# Shaping a minibinder against a DUF1993 protein

The target is a DUF1993 domain-containing protein from Chitinibacteraceae, and the sequence used may be just one domain of it. The site is a surface of helices and loops that mixes aromatic, polar and charged side chains.

Target sequence: MFDYYQLTVPVYNRALNQLAHLLDKAAEFAAHKKISDETMLGLRLAPDMFNLTKQVQIVCDNAKYCVARLSGVTAPVHEDDEKTFADLQRRIVATQEFIESLSEHDFKDAAGKTITLSFLPDHPMSADFYLLSFVQPNFYFHLTTAYAILRSNGVDIGKQDYMGQV

The starting minibinder has 80 residues: GEADKRRFEELRQEAARLFNQIVENLGKDPELMARLKDSKRETMEQIKDLARSTGDPEDRKEFLSFYNQLREQADIFLDF

This is the structural model for those sequences.
Amino acid sequence: MFDYYQLTVPVYNRALNQLAHLLDKAAEFAAHKKISDETMLGLRLAPDMFNLTKQVQIVCDNAKYCVARLSGVTAPVHEDDEKTFADLQRRIVATQEFIESLSEHDFKDAAGKTITLSFLPDHPMSADFYLLSFVQPNFYFHLTTAYAILRSNGVDIGKQDYMGQV
Amino acid sequence: GEADKRRFEELRQEAARLFNQIVENLGKDPELMARLKDSKRETMEQIKDLARSTGDPEDRKEFLSFYNQLREQADIFLDF
């Protein structure tokens, strides 16, 4: 039986700390190069991919709704209105505040849950499949994409900035 | 109001229909897939616009919550 609290709350909190760190490095780079927040937040890895702003929003939303679905606690609504690095940092903090408000007790029934997304009503998922094969792969996809946008545009970051110290 | 709630329900059902069609057609017809993805994008934008235009603050919160979950759910298969 998985420990759904340990696999989510501290894991996401640590990863979100690294996202915040990556954005700090991006803001330093932008300030040094005299690049506006608007320009940096609008960068994308490819023309058909989401920009940096949307990548960060999706990372936060994946963590938020993952813990909400597995716990049954109602997630707060976050509006998609970020215009600056500071706005993105506030979303990360708000997301961390929500996920850190949950305790191990909130996940006591997670293993027995069936997760059905409202847009995929014919695709029920067990809690373990949802966590390990659906939401966490998506979380890391967008986190890595945010990293790649910044790295490809010259921000001085590497694997340790993404992973954190082990 | 009631008109906004009715429109929201229509958009919610259309989004679900489009997502199911996209999942059913993964890796098959690229022209169909492109059209489905365009329709999905348009439907998502209409939900966002409805949320921003609706006067009832609780309806706005409900519609934005749905829009945010839609983005989270859609992106695994459709956009990056």

Nothing here is measured in a laboratory: every structure and outcome is computed. Each design mutates the parent sequence, meaning the best binder so far. At the outset, the model cannot place the binder on the target with confidence.

## The middle of the binder's third helix

Once tyrosine 67 to phenylalanine and glutamine 69 to glutamate are introduced, the binder is predicted to be neither tighter nor weaker. Removing a hydroxyl and adding a negative charge leave its placement uncertain, and the parent stays.

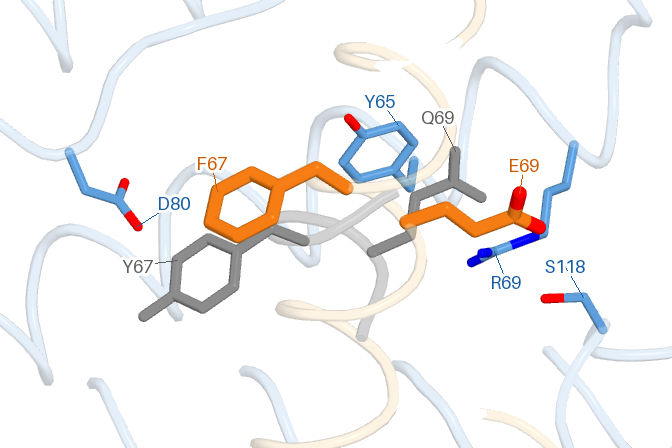
Tyrosine 67 to phenylalanine and glutamine 69 to glutamate, with old side chains gray, new ones orange, and target Tyr65, Arg69, Asp80 and Ser118 blue. In every panel, a dashed line is a polar contact in that particular model; some don't hold up in repeat predictions, and the text doesn't count them.

As the model sees it, combining lysine 61 to methionine, phenylalanine 66 to methionine, glutamate 72 to glutamine and glutamine 73 to isoleucine is a loss for binding. Neither version docks reliably, so contacts cannot explain why.

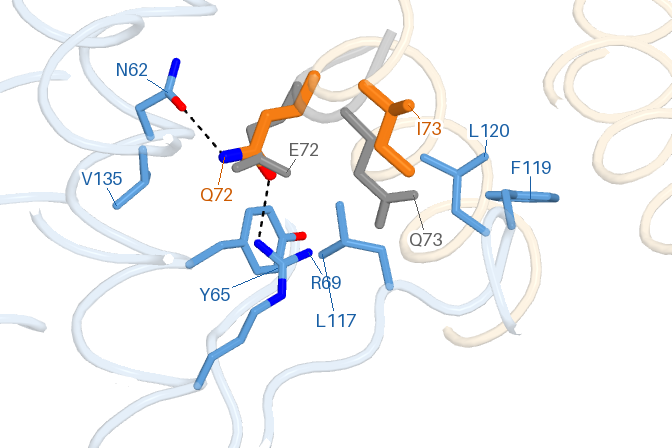
Glutamate 72 to glutamine and glutamine 73 to isoleucine, with target Tyr65, Arg69, Leu117 and Phe119.

The binder is next altered by glutamate 72 to methionine alone, and its predicted grip loosens. A hydrophobic side chain replaces an acid, but again there is no dependable structure to interpret.

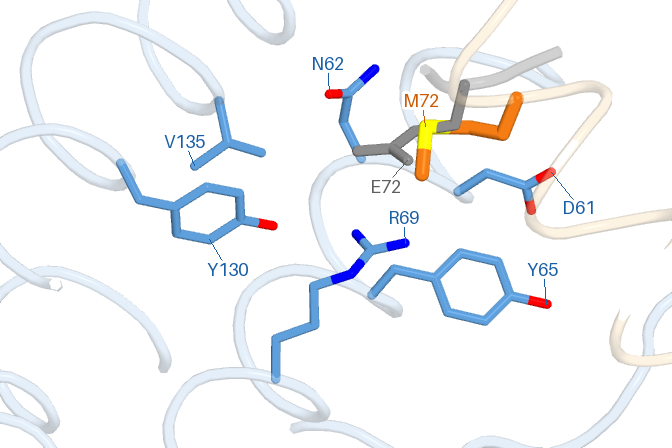
Glutamate 72 to methionine, with target Asp61, Asn62, Tyr65 and Arg69.

With asparagine 68 to glutamine and glutamine 69 to glutamate, the binder becomes far tighter in the prediction, and a defined complex emerges. Gln68 hydrogen bonds to the target's Tyr65, Asp80 and His78 backbone. Glu69 hydrogen bonds to target Ser118 and rests against Phe119. Glutamine's extra methylene may provide the necessary reach. Glu69 brought no gain alongside Phe67, which points toward Gln68, but neither mutation is tested alone. Both enter the parent sequence.

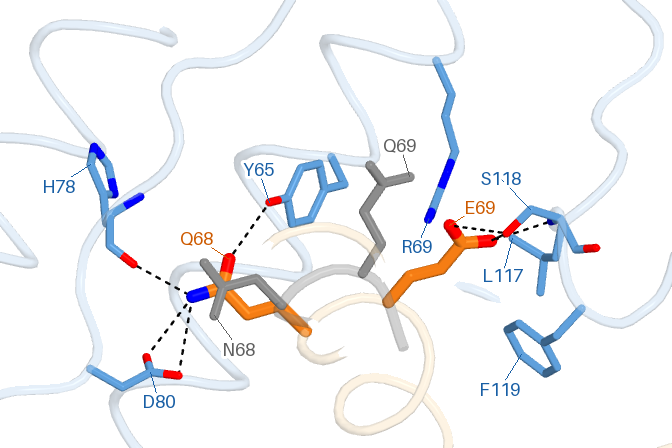
Asparagine 68 to glutamine and glutamine 69 to glutamate, with target Tyr65, His78, Asp80, Ser118 and Phe119.

## Facing the target's helices

Aspartate 75 to serine is a predicted gain for binding. The aspartate lies against the target's Phe50 and His142. Serine keeps the His142 contact, meets Ile58 and hydrogen bonds to Asn138. A small, neutral hydroxyl probably suits this partly hydrophobic recess better than a carboxylate, which is costly to strip of water. Ser75 is carried forward.

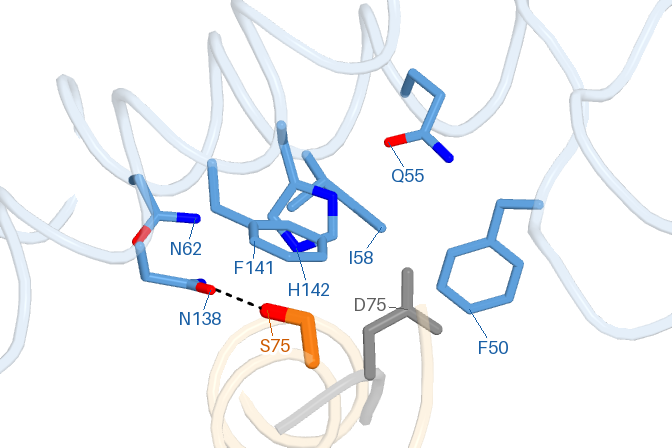
Aspartate 75 to serine, with target Phe50, Ile58, Asn138 and His142.

Changing glutamate 72 to lysine greatly loosens the modelled grip. The glutamate forms a salt bridge with target Arg69 and lies against Asp61, Asn62 and Tyr65. With lysine, the binder no longer has a trustworthy placement. Putting a positive charge beside that arginine is the likely cause, and Glu72 stays.

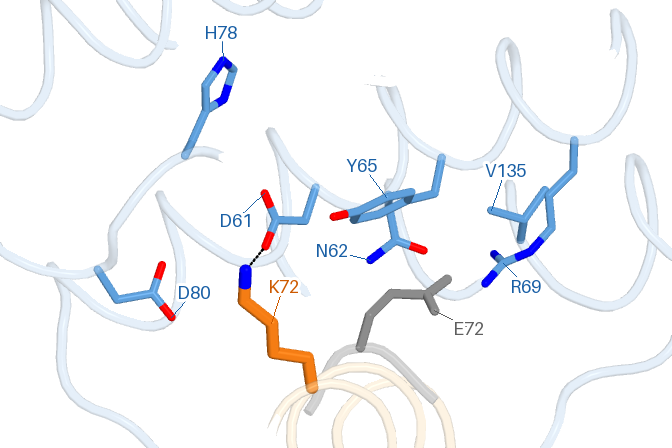
Glutamate 72 to lysine, with target Asp61, Asn62, Tyr65 and Arg69.

## The edges of the interface

Once aspartate 79 to asparagine is introduced, the binder is expected to be weaker. Asp79, in the binder's tail, rests on target Phe50, whereas asparagine only grazes Asp48 and Met49. The binder's Phe80 also trades target Met49 and Phe141 for Phe50. Despite their similar shapes, the amide seems not to hold the tail as the acid does.

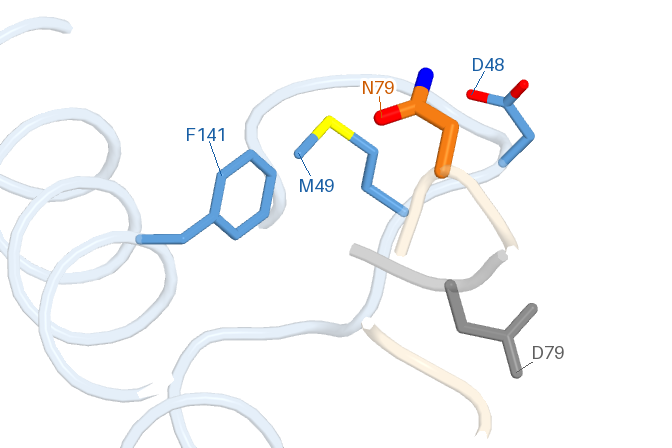
Aspartate 79 to asparagine, with the old binder laid onto the new pose and target Asp48, Met49 and Phe141 shown.

By the model's reckoning, arginine 60 to aspartate is a loss for binding. Arginine pairs with target Glu79, while aspartate finds no lasting partner and is presumably repelled. The binder's Arg7 takes up a salt bridge with Glu79, but the parent still comes out ahead.

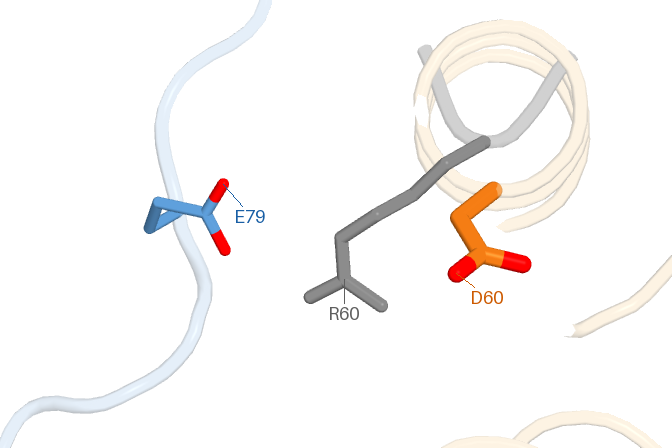
Arginine 60 to aspartate, with target Glu79.

The tail is altered by aspartate 79 to methionine, and the computed grip slackens. Although methionine could in principle lie against target Phe50, it makes no persistent contact. The binder's Phe80 also loses its backbone hydrogen bond with Phe50 and its contact with target Phe141.

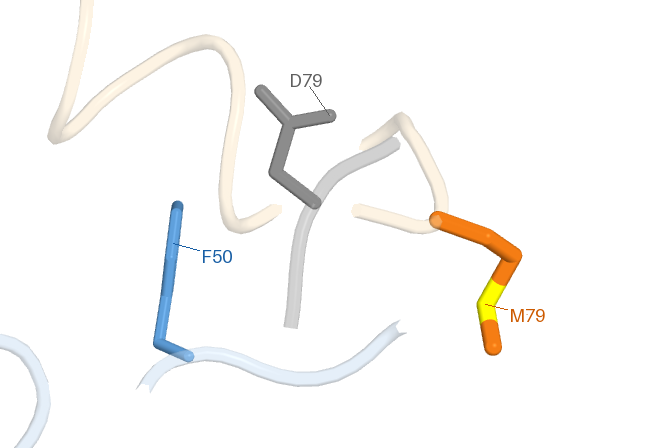
Aspartate 79 to methionine, with target Phe50.

## The polar center and its surroundings

Replacing arginine 71 with glutamine makes a weaker binder in the prediction. Arg71 bridges to the target's Asp61 and Asp80, hydrogen bonds to Gln57 and leans on Ile58. Shorter, neutral glutamine merely brushes target Lys54. The arginine's network evidently outweighs any repulsion from nearby target Arg91.

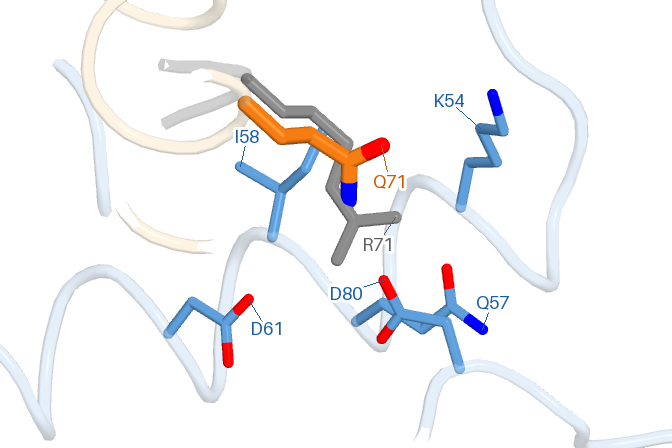
Arginine 71 to glutamine, with target Lys54, Gln57, Ile58, Asp61 and Asp80.

Together, phenylalanine 66 to asparagine, tyrosine 67 to glutamate, leucine 70 to methionine and arginine 71 to valine are a predicted loss for binding. Met70 preserves leucine's contact with target Phe119, but Asn66 gives up its own, and Glu67 engages nothing steadily. Val71 forfeits the arginine's network. That fits the previous design, though the blame cannot be divided.

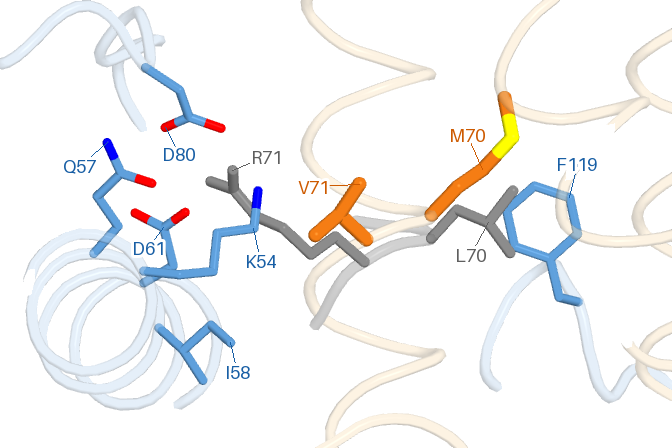
Arginine 71 to valine and leucine 70 to methionine, with target Gln57, Asp61, Asp80 and Phe119.

The binder is altered by arginine 60 to tyrosine, arginine 71 to lysine, glutamine 73 to phenylalanine and phenylalanine 80 to asparagine. Its predicted grip is much looser, and it shifts on the target. Tyr60 hydrogen bonds to target Glu79 in place of the salt bridge, and Lys71 keeps target Asp80 but misses Asp61. Phe73 retains hydrophobic contacts while losing hydrogen bonds to target Ser118 and the Phe119 backbone. Asn80 loses the tail's hold on target Met49, Phe50, Gln55 and Phe141. Any of these may contribute.

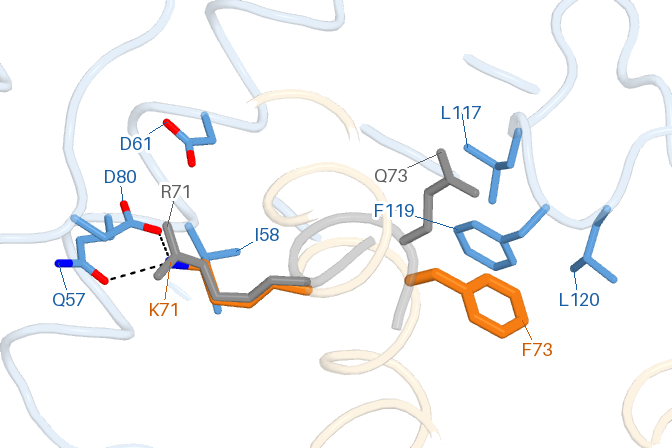
Arginine 71 to lysine and glutamine 73 to phenylalanine, with target Asp61, Asp80, Leu117, Phe119 and Leu120.

Once aspartate 79 to threonine is introduced, the modelled binder is weaker. Like asparagine, threonine leaves target Phe50 and only skims Asp48 and Met49. All three replacements lose that contact and disturb the binder's Phe80, suggesting that aspartate positions the tail. The contacts show no charge partner to explain the preference.

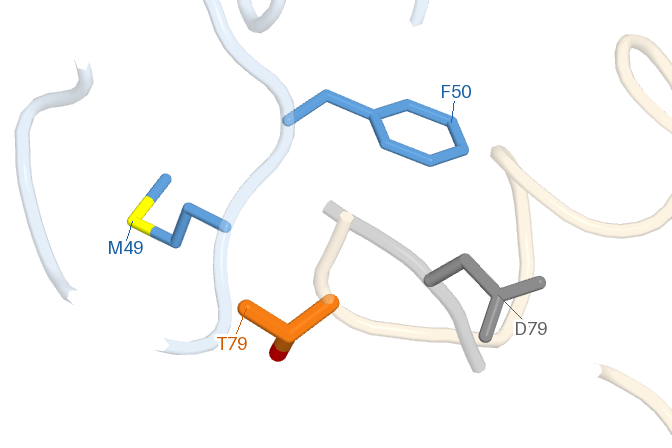
Aspartate 79 to threonine, with target Met49 and Phe50.

## Around the target's Arg69 and flanking loops

In the model's view, combining arginine 60 to histidine, tyrosine 67 to phenylalanine, glutamate 72 to methionine and glutamine 73 to glutamate is a gain for binding. His60 hydrogen bonds to target Glu79, and Phe67, like tyrosine, hardly reaches Asp80. Met72 keeps its contacts with target Asp61, Asn62 and Tyr65 but gives up the salt bridge to Arg69. The binder's Glu73 and Glu69 now both pair with that arginine, and Glu73 adds a contact with target Phe134.

Met72 was unfavorable alone in the starting binder, so context seems to matter: neighboring acids may now cover for the lost charge. No single mutation can be credited, and all four join the parent sequence.

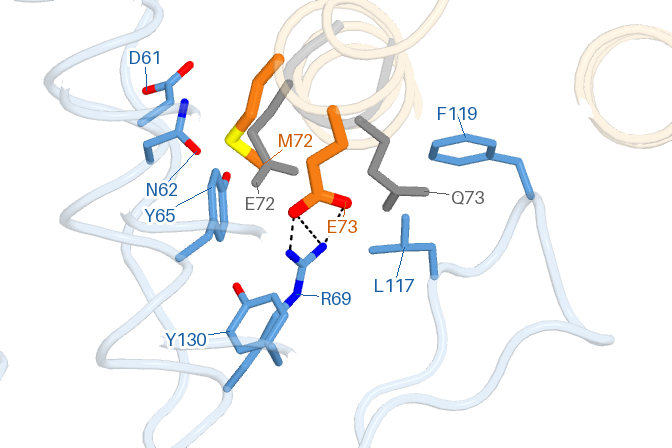
Glutamate 72 to methionine and glutamine 73 to glutamate, with target Asp61, Tyr65, Arg69, Leu117 and Phe119.

Mutating asparagine 20 to glutamine and phenylalanine 80 to glutamine leaves the predicted grip about as it was. Gln20, in the first helix, loses a hydrogen bond to the target's Phe119 backbone. Gln80 reproduces phenylalanine's contacts with target Met49 and Phe141 and its backbone hydrogen bonds to Phe50 and Gln55, so the ring appears dispensable. The parent is retained.

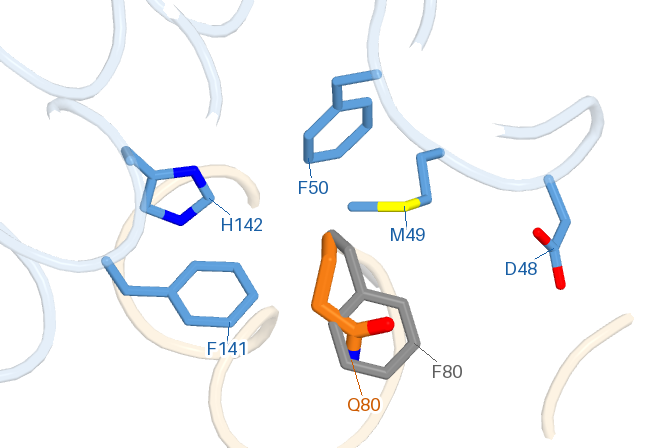
Phenylalanine 80 to glutamine, with target Met49, Phe50 and Phe141.

Once glutamate 73 to aspartate is introduced, the binder is predicted to be tighter. The shorter acid keeps the salt bridge to target Arg69 and the contacts with Leu117, Phe119 and Phe134. Meanwhile, the binder's Val23 and Ala74 reach target Phe119, and Met72 reaches Ile58. Removing a methylene may let the helices settle closer. Asp73 is kept.

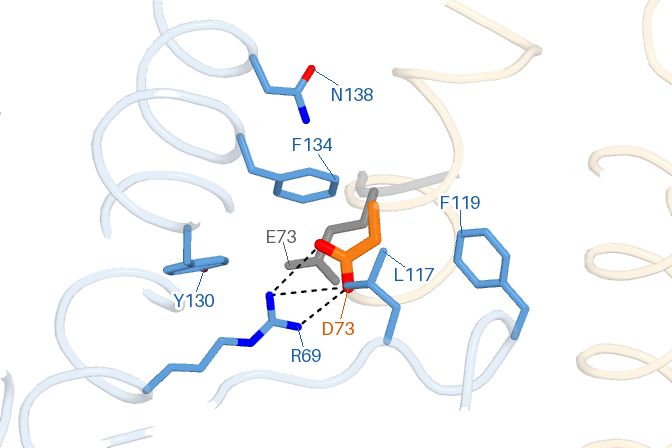
Glutamate 73 to aspartate, with target Arg69, Leu117, Phe119 and Phe134.

## The assembled interface

This last design is the best overall, with a confidently modelled interface and far better predicted binding than the start. It carries His60, Phe67, Gln68, Glu69, Met72, Asp73 and Ser75.

Its sequence is: GEADKRRFEELRQEAARLFNQIVENLGKDPELMARLKDSKRETMEQIKDLARSTGDPEDHKEFLSFFQELRMDASIFLDF

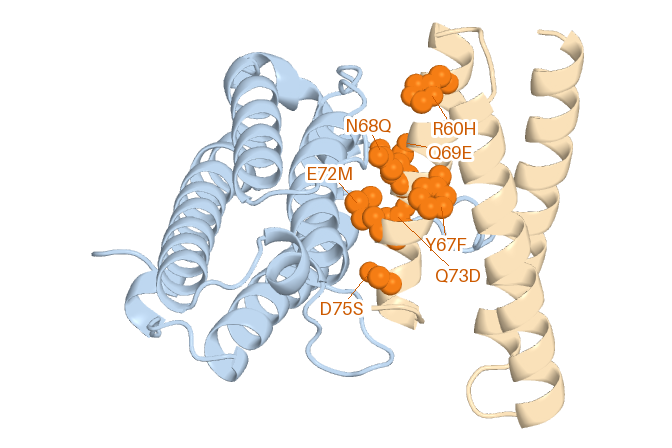
The whole final complex, with the target pale blue, the binder pale orange and side chains that differ from the start as orange spheres.

The predictions favor an interface carried mainly by the binder's third helix. They favor arginine at 71 for the target's Asp61 and Asp80, and glutamine at 68 for its His78 backbone and Asp80. Acids at 69 and 73, preferably aspartate at 73, meet target Arg69, and with them methionine fits at 72. Position 75 suits a small, neutral hydroxyl near target Asn138 and His142, while 60 suits a hydrogen bond donor for target Glu79.

Hydrophobic binder residues complete the modelled surface: Phe19, Val23, Leu70, Ala74 and Phe77 surround target Phe119, and Ile76 meets Phe134. The tail does best with aspartate at 79 and a residue at 80 long enough to reach target Met49 and Phe141. The predictions disfavor lysine at 72, an acid at 60 or 75, and replacing Arg71 or Asp79.